The surface covered by the binder lay across the helices, exposed strand and adjoining loops on one side of an RsmD-family RNA methyltransferase from Tissierellia. It mixed charged side chains with aromatic and aliphatic ones. The partner was a minibinder of 71 residues that presented a sheet to this surface.

Target sequence: MRVISGVKRGLKLFSPVDFDVRPTTDKVKESIFNILFDIDKSSIVLDLFSGSGAMGIEFLSRGAKMCYFCDFSKKSIEITRKNLTKSDFLKSSVILNYDYFASLEYFFENNIKFDYIFLDPPYATNYISETLKFILNKNILNKNGLIILETDRNLQIEGFKVIKEKKYSKTIVLFLEGV

Starting binder sequence: QNLYQVFFDDGRISYLFTIVKVRGKWTLMIFIVRKSDDGDDLEVSAGTFEISESEVKPILEALEELKRAAQ

Folding the sequences together gives this model.
Amino acid sequence: MRVISGVKRGLKLFSPVDFDVRPTTDKVKESIFNILFDIDKSSIVLDLFSGSGAMGIEFLSRGAKMCYFCDFSKKSIEITRKNLTKSDFLKSSVILNYDYFASLEYFFENNIKFDYIFLDPPYATNYISETLKFILNKNILNKNGLIILETDRNLQIEGFKVIKEKKYSKTIVLFLEGV
Amino acid sequence: QNLYQVFFDDGRISYLFTIVKVRGKWTLMIFIVRKSDDGDDLEVSAGTFEISESEVKPILEALEELKRAAQ
């Protein structure tokens, strides 16, 4: 996988080939960011299931101010850290090796809110619904912020407005905003 | 004030130290990486250490002094 655009356009990232986490393809990533269009330079981003960190790094390359990278897996966090080093974005990053819910609790307790939240949790989990409920009830998303949710299944979305849905072979991407 | 981060880079080695409190526990996370001459290989030393609250400020001060000494 590579950085598609921005200050690190073309940079190749380390791959998580020996992890259970499926990386977003370059084509899906490009499609997501074409829909997002401009990334405000003041944006604070959350990559909650970071894997290699490719999505959060794309936001940073396109001008986001800061990204929080979270993953339970030590191996995923090691790759995220290596990719942040390779892209020169360590300084613009906070890296948390905690489960997703502990990370969400930390954000709430410390009044940290996000302009973009990227969610690509492991398959066969209920983490999507629990995460969306938490974000809604605890106001983790800034006004006019967006949630980008990558999933393999159709979902009933409650409490957020689905402003866009894109379907690919086995992947569905939903763009959610607060009401 | 439940997160402190010290980052510095001396041209070949990047240092990232994170002190964070999650679920009532303070943790020091250390990440030190050396890039190879061609930039494609990374040598990584990493560690995670539970620390007491009383250790947070002295460790942070030591890390900031190390950053100043590294220019």
């Amino acid at each position: 996988m590579r950085v598609i655009s921005g200050v690190k356009r073309g940079l190749k990232l380390f791959s998580p080939v020996d992890f259970d986490v499926r990386p977003t393809t370059d084509k899906v990533k490009e499609s997501i960011f074409n829909i997002l269009f401009d990334i405000d330079k003041s944006s604070i981003v959350l990559d909650l299931f970071s894997g290699s960190g490719a999505m959060g790094i794309e936001f940073l390359s396109r001008g986001a101010k800061m990204c929080y990278f979270c993953d339970f897996s030590k191996k995923s966090i090691e790759i995220t850290r290596k990719n942040l080093t390779k892209s020169d974005f360590l300084k613009s990053s906070v890296i948390l090796n905690y489960d997703y819910f502990a990370s969400l609790e930390y954000f709430f307790e410390n009044n940290i809110k996000f302009d973009y939240i990227f969610l690509d949790p492991p398959y066969a989990t209920n983490y999507i619904s629990e995460t969306l409920k938490f974000i809604l009830n605890k106001n983790i998303l800034n006004k006019n912020g967006l949630i980008i949710l990558e999933t393999d299944r159709n979902l009933q979305i409650e409490g957020f407005k689905v402003i866009k849905e894109k379907k690919y072979s086995k992947t569905i991407v939903l763009f959610l905003e607060g009401v | 004030q439940n997160l402190y981060q010290v980052f510095f880079d001396d041209g070949r080695i990047s240092y990232l130290f994170t002190i964070v409190k999650v679920r009532g526990k303070w943790t020091l996370m250390i990440f030190i990486v050396r890039k190879s001459d061609d930039g494609d290989d990374l040598e990584v030393s990493a560690g995670t250490f539970e620390i007491s609250e009383s250790e947070v400020k002295p460790i942070l001060e030591a890390l900031e002094e190390l950053k100043r000494a590294a220019q």

All structures and outcomes were computed, so each verdict describes the predicted quality of an interface and none rests on experiment. Each design was compared with the reference, the best design up to that point, beginning with the starting binder.

V44L, in the binder's fourth strand, was predicted to be advantageous. Valine had rested against the target's Lys82, whereas leucine lay against Glu78 and Arg81 on the same helix. Charged residues have hydrocarbon stems, and the longer side chain probably reached these more easily. This design became the reference.

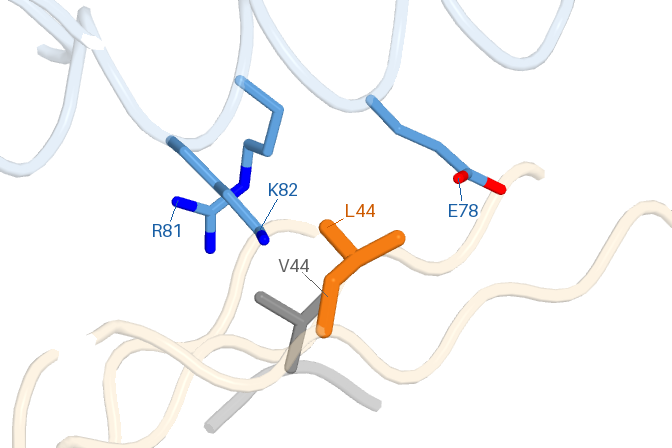
V44L, with the old side chain in gray, the new one in orange and target residues Glu78, Arg81 and Lys82 in blue. These views use one predicted model apiece and draw its polar contacts as dashes; the text counts only contacts that most of the models share.

Further along that strand, G47K was predicted to be deleterious and was dropped. Neither glycine nor lysine made a lasting contact with the target, so the contacts did not explain the loss.

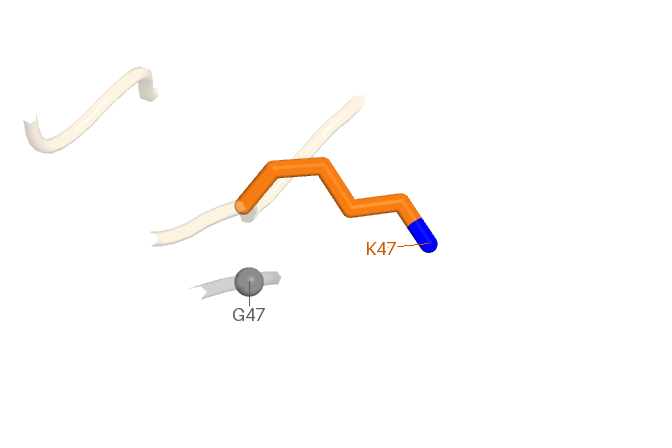
G47K, with no target residue near enough to be drawn.

The double mutation Q5L+F31G was predicted to be damaging. In the binder's first strand, Gln5 had hydrogen-bonded to the backbone of target Ser93, while leucine only grazed Ser93 and Val94. In the third strand, Phe31 had lain against target Ile77 and Arg81, with a backbone hydrogen bond to the latter, while glycine scarcely reached Arg81. Binder Leu3 also left target Tyr106. Either mutation could have been responsible, and neither was kept.

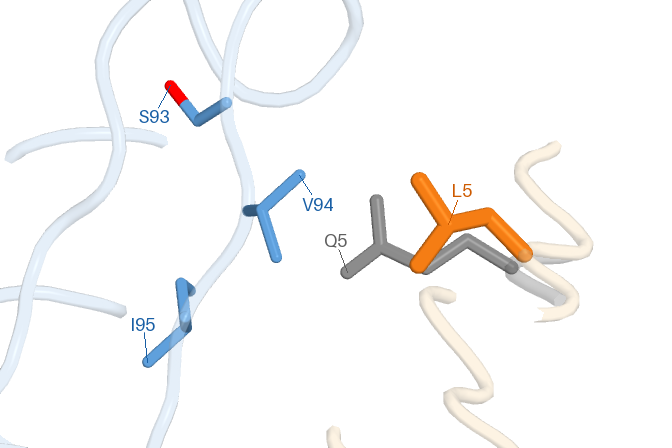
Q5L beside target residues Ser93, Val94 and Ile95.

L63I, in the binder's helix, was predicted to be neutral. Neither isomer engaged the target steadily, and although binder Leu3 again parted from target Tyr106, this carried no evident cost. The reference stood.

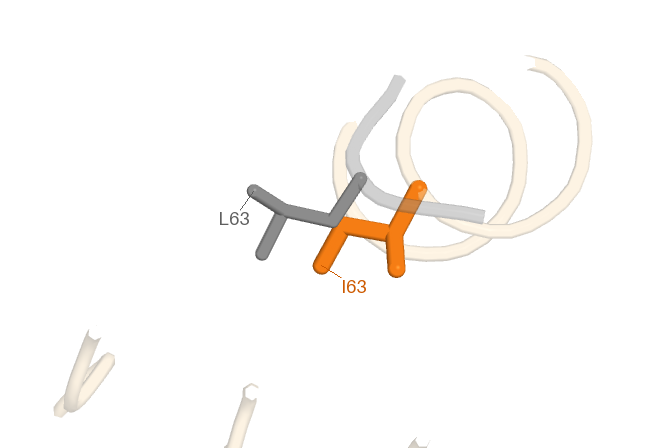
L63I, with no target residue close enough to show.

For the loop mutation L42W, the prediction was severely deleterious. Leucine had sat against the target's Phe14 and Lys82. Tryptophan retained Phe14 and a backbone hydrogen bond to Lys82, but its packing shifted from Lys82 to Thr85 and Lys86, and binder Gln5 gained contact with target Val94. The broad, rigid ring may have fitted this site poorly despite touching plenty of it. Leucine stayed.

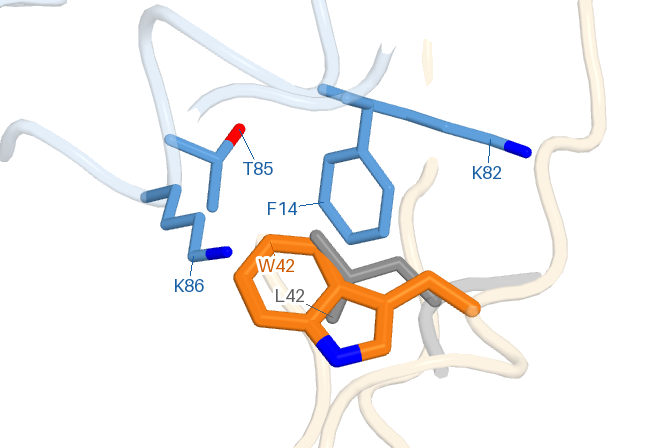
L42W among target residues Phe14, Lys82, Thr85 and Lys86.

T27L, in the third strand, was predicted to be highly damaging. Threonine had formed a hydrogen bond with target Tyr98, and with leucine the binder could no longer be placed reliably. The mutation both removed a hydroxyl and added bulk, and this design alone could not separate the two effects. It was discarded.

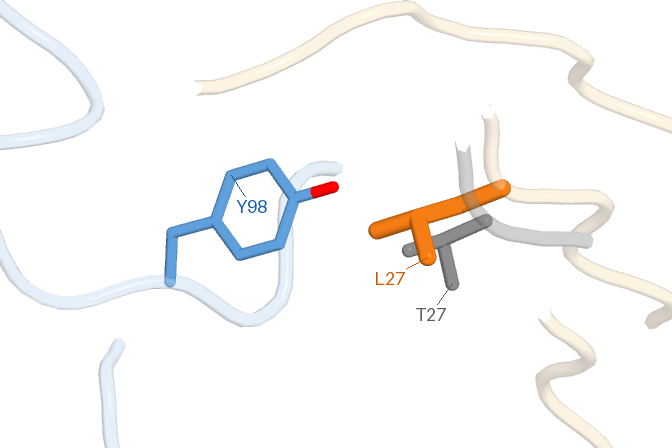
T27L next to target residue Tyr98.

The second-strand mutation V22T was predicted to be strongly deleterious and was rejected. Valine had nestled against the target's Tyr98 and Tyr106, whereas the threonine design gave no dependable model of the complex. Threonine has nearly the shape of valine, which suggests that the difficulty lay in putting a hydroxyl where the aromatic rings favored a methyl group.

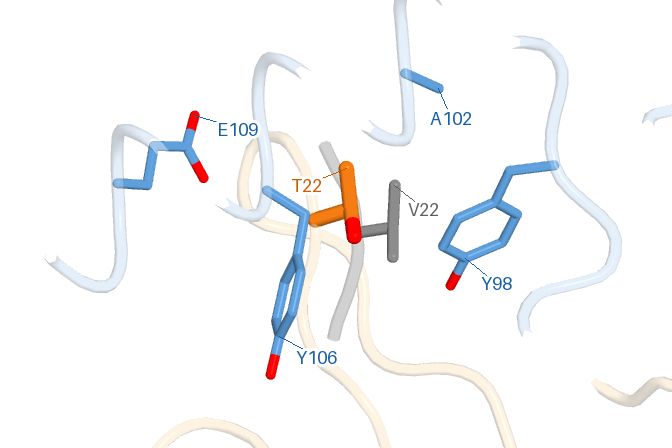
V22T with target residues Tyr98, Ala102, Tyr106 and Glu109.

R23W, in the adjoining loop, was predicted to be very damaging. Arginine had made salt bridges to the target's Asp99 and Glu105 while leaning on Ala102. With tryptophan, the binding arrangement became uncertain, plausibly because an uncharged ring cannot complement those carboxylates. Arginine was retained.

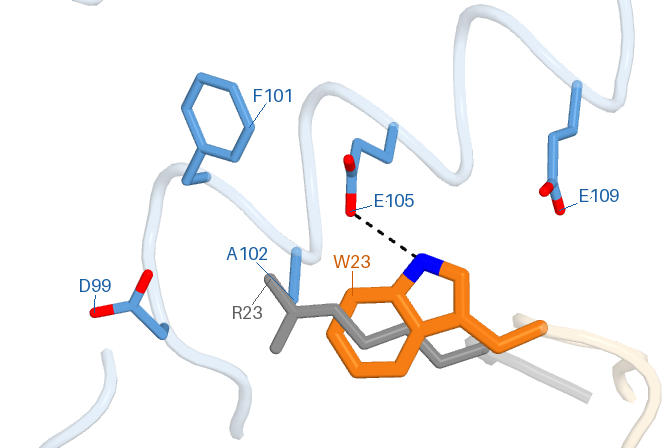
R23W with target residues Asp99, Phe101, Ala102, Glu105 and Glu109.

The design carrying F31W was predicted to be severely damaging. Tryptophan met the same target residues as phenylalanine, Ile77 and Arg81, but the backbone hydrogen bond to Arg81 disappeared. The larger ring may have kept the sheet from settling closely on the target helix. The reference was unchanged.

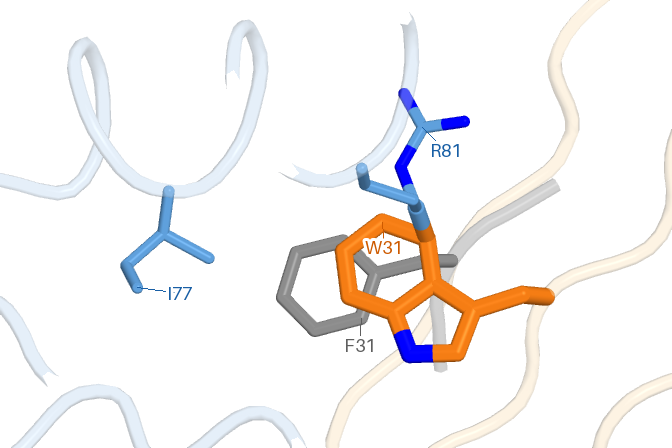
F31W against target residues Ile77 and Arg81.

G39P, in a binder loop, was predicted to be beneficial. Glycine had no stable partner, and proline only brushed the target's Phe14 and Lys86, but the neighboring binder residue Asp40 gained a salt bridge to Lys86. Proline restricts the backbone and may have held the loop in a shape suited to that pairing. It joined Leu44 in the new reference.

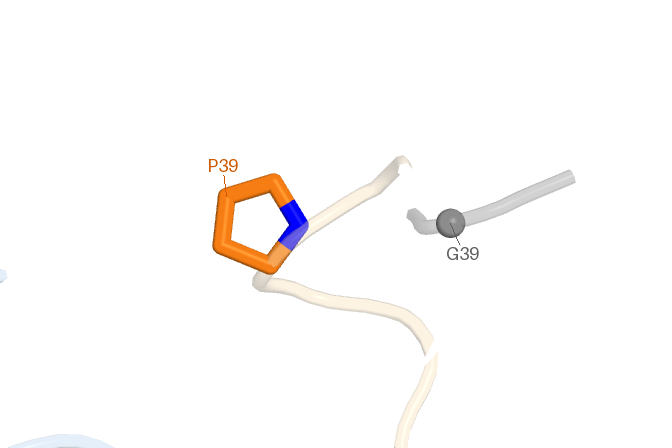
G39P, with the old binder laid onto the new pose and no target residue near enough to be drawn.

The reversion L44V was predicted to be deleterious. The side chain withdrew from target Glu78 and Arg81 to Lys82, and Arg81 also lost its hydrogen bonds with binder Ser14 and its packing with binder Leu16. A new contact between binder Asp40 and target Phe14 did not compensate. Leucine thus appeared to support a wider set of interactions around Arg81, and it was kept.

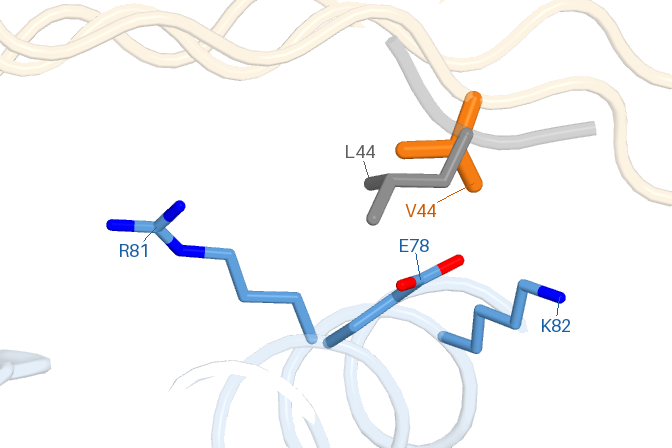
L44V beside target residues Glu78, Arg81 and Lys82.

S14E+A46Y was predicted to be advantageous. In the second strand, serine's hydrogen bonds to target Arg81 gave way to a glutamate salt bridge, together with a hydrogen bond to Thr85 and packing against Thr85 and Leu90. In the fourth strand, alanine had hardly reached target Glu78, whereas tyrosine spread over Lys74, Ile77, Glu78 and Asn97 and hydrogen-bonded to Asn97.

Nearby, binder Phe31 gained target Ile95 but lost its backbone bond to Arg81, and binder Leu42 replaced Val33 against target Thr85. Both the charge pairing and the added aromatic surface could have helped, but their shares were not separated. Both mutations entered the reference.

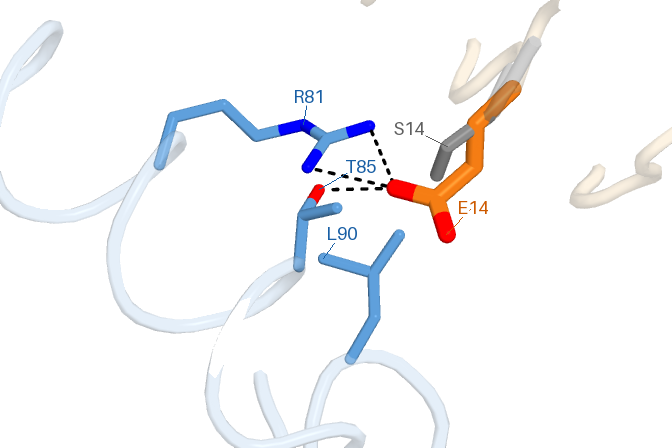
S14E with target residues Arg81, Thr85 and Leu90.

T27A was predicted to be tolerated, with no gain to justify keeping it. The hydrogen bond to target Tyr98 dwindled to a glancing contact, and binder Leu3 lost target Tyr106. Since the hydroxyl seemed dispensable, the earlier damage from leucine more likely came from its bulk.

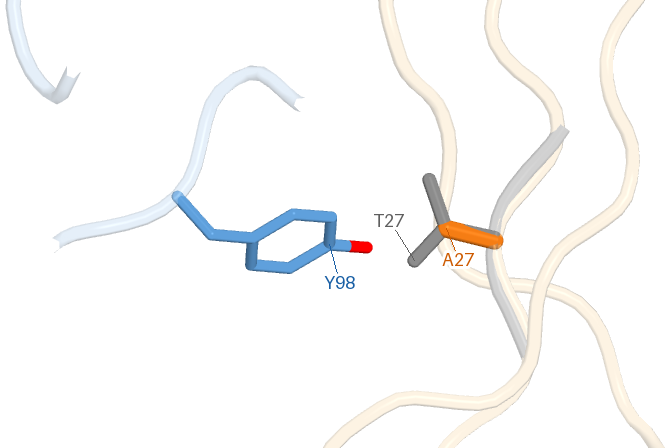
T27A next to target residue Tyr98.

In the same strand, M29H was predicted to be neutral. Methionine had rested on target Leu96, while histidine turned to Tyr98, touching it and forming a hydrogen bond. Binder Thr27 lost its own bond to Tyr98, and binder Phe31 and Tyr46 lost target Ile95 and Ile77, respectively. Gains and losses apparently balanced, and methionine remained.

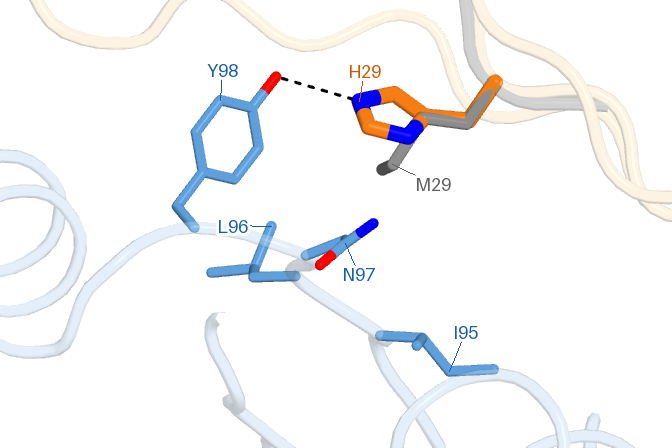
M29H with target residues Ile95, Leu96, Asn97 and Tyr98.

The pair G47K+E64R was predicted to be tolerated and did not displace the reference. Neither the strand position nor the helix position held a steady target contact before or after, although binder Val33 regained target Thr85. G47K alone had been deleterious in an earlier reference, and the contacts did not reveal whether E64R or the intervening mutations made the difference.

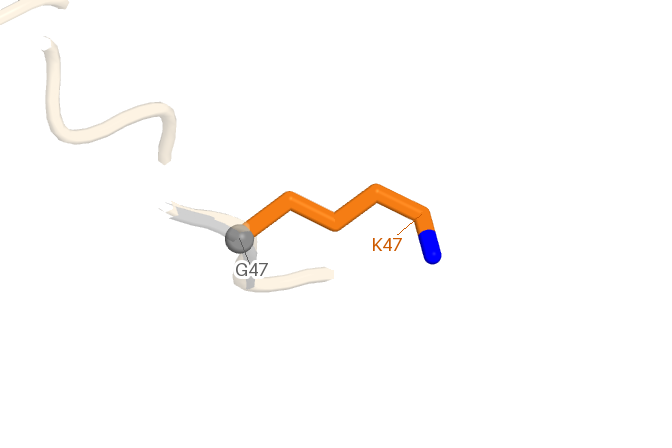
G47K, with no target residue within drawing range.

The best design overall was S14E+G39P+V44L+A46Y. Together these mutations were predicted to be highly advantageous relative to the start, and the interface was modelled with confidence.

Final binder sequence: QNLYQVFFDDGRIEYLFTIVKVRGKWTLMIFIVRKSDDPDDLELSYGTFEISESEVKPILEALEELKRAAQ

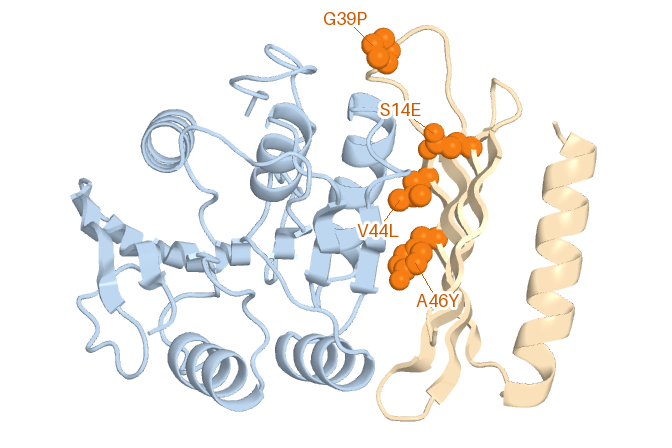
The whole final complex, with the target in pale blue, the binder in pale orange and the side chains that differ from the start as orange spheres.

The predictions favored a binder that served two regions of this target. Along the target helix from Lys74 to Lys86, they favored leucine at binder positions 42 and 44, phenylalanine at 31, and the jointly tested Glu14 and Tyr46, which supplied a countercharge for target Arg81 and a broad ring reaching target Asn97. Proline was preferred at binder position 39, where it accompanied a salt bridge from Asp40 to target Lys86. Around the target's Tyr98 and Tyr106, they favored nonpolar valine at binder position 22, arginine at 23 facing target Asp99 and Glu105, and a small residue, threonine or alanine, at 27.

Binder positions 29 and 63 accepted the alternatives tried. The changes to avoid, as modelled, were tryptophan at 23, 31 or 42, leucine at 27, a hydroxyl at 22, the shorter valine at 44, G47K on its own, and the combined loss of Gln5 and Phe31.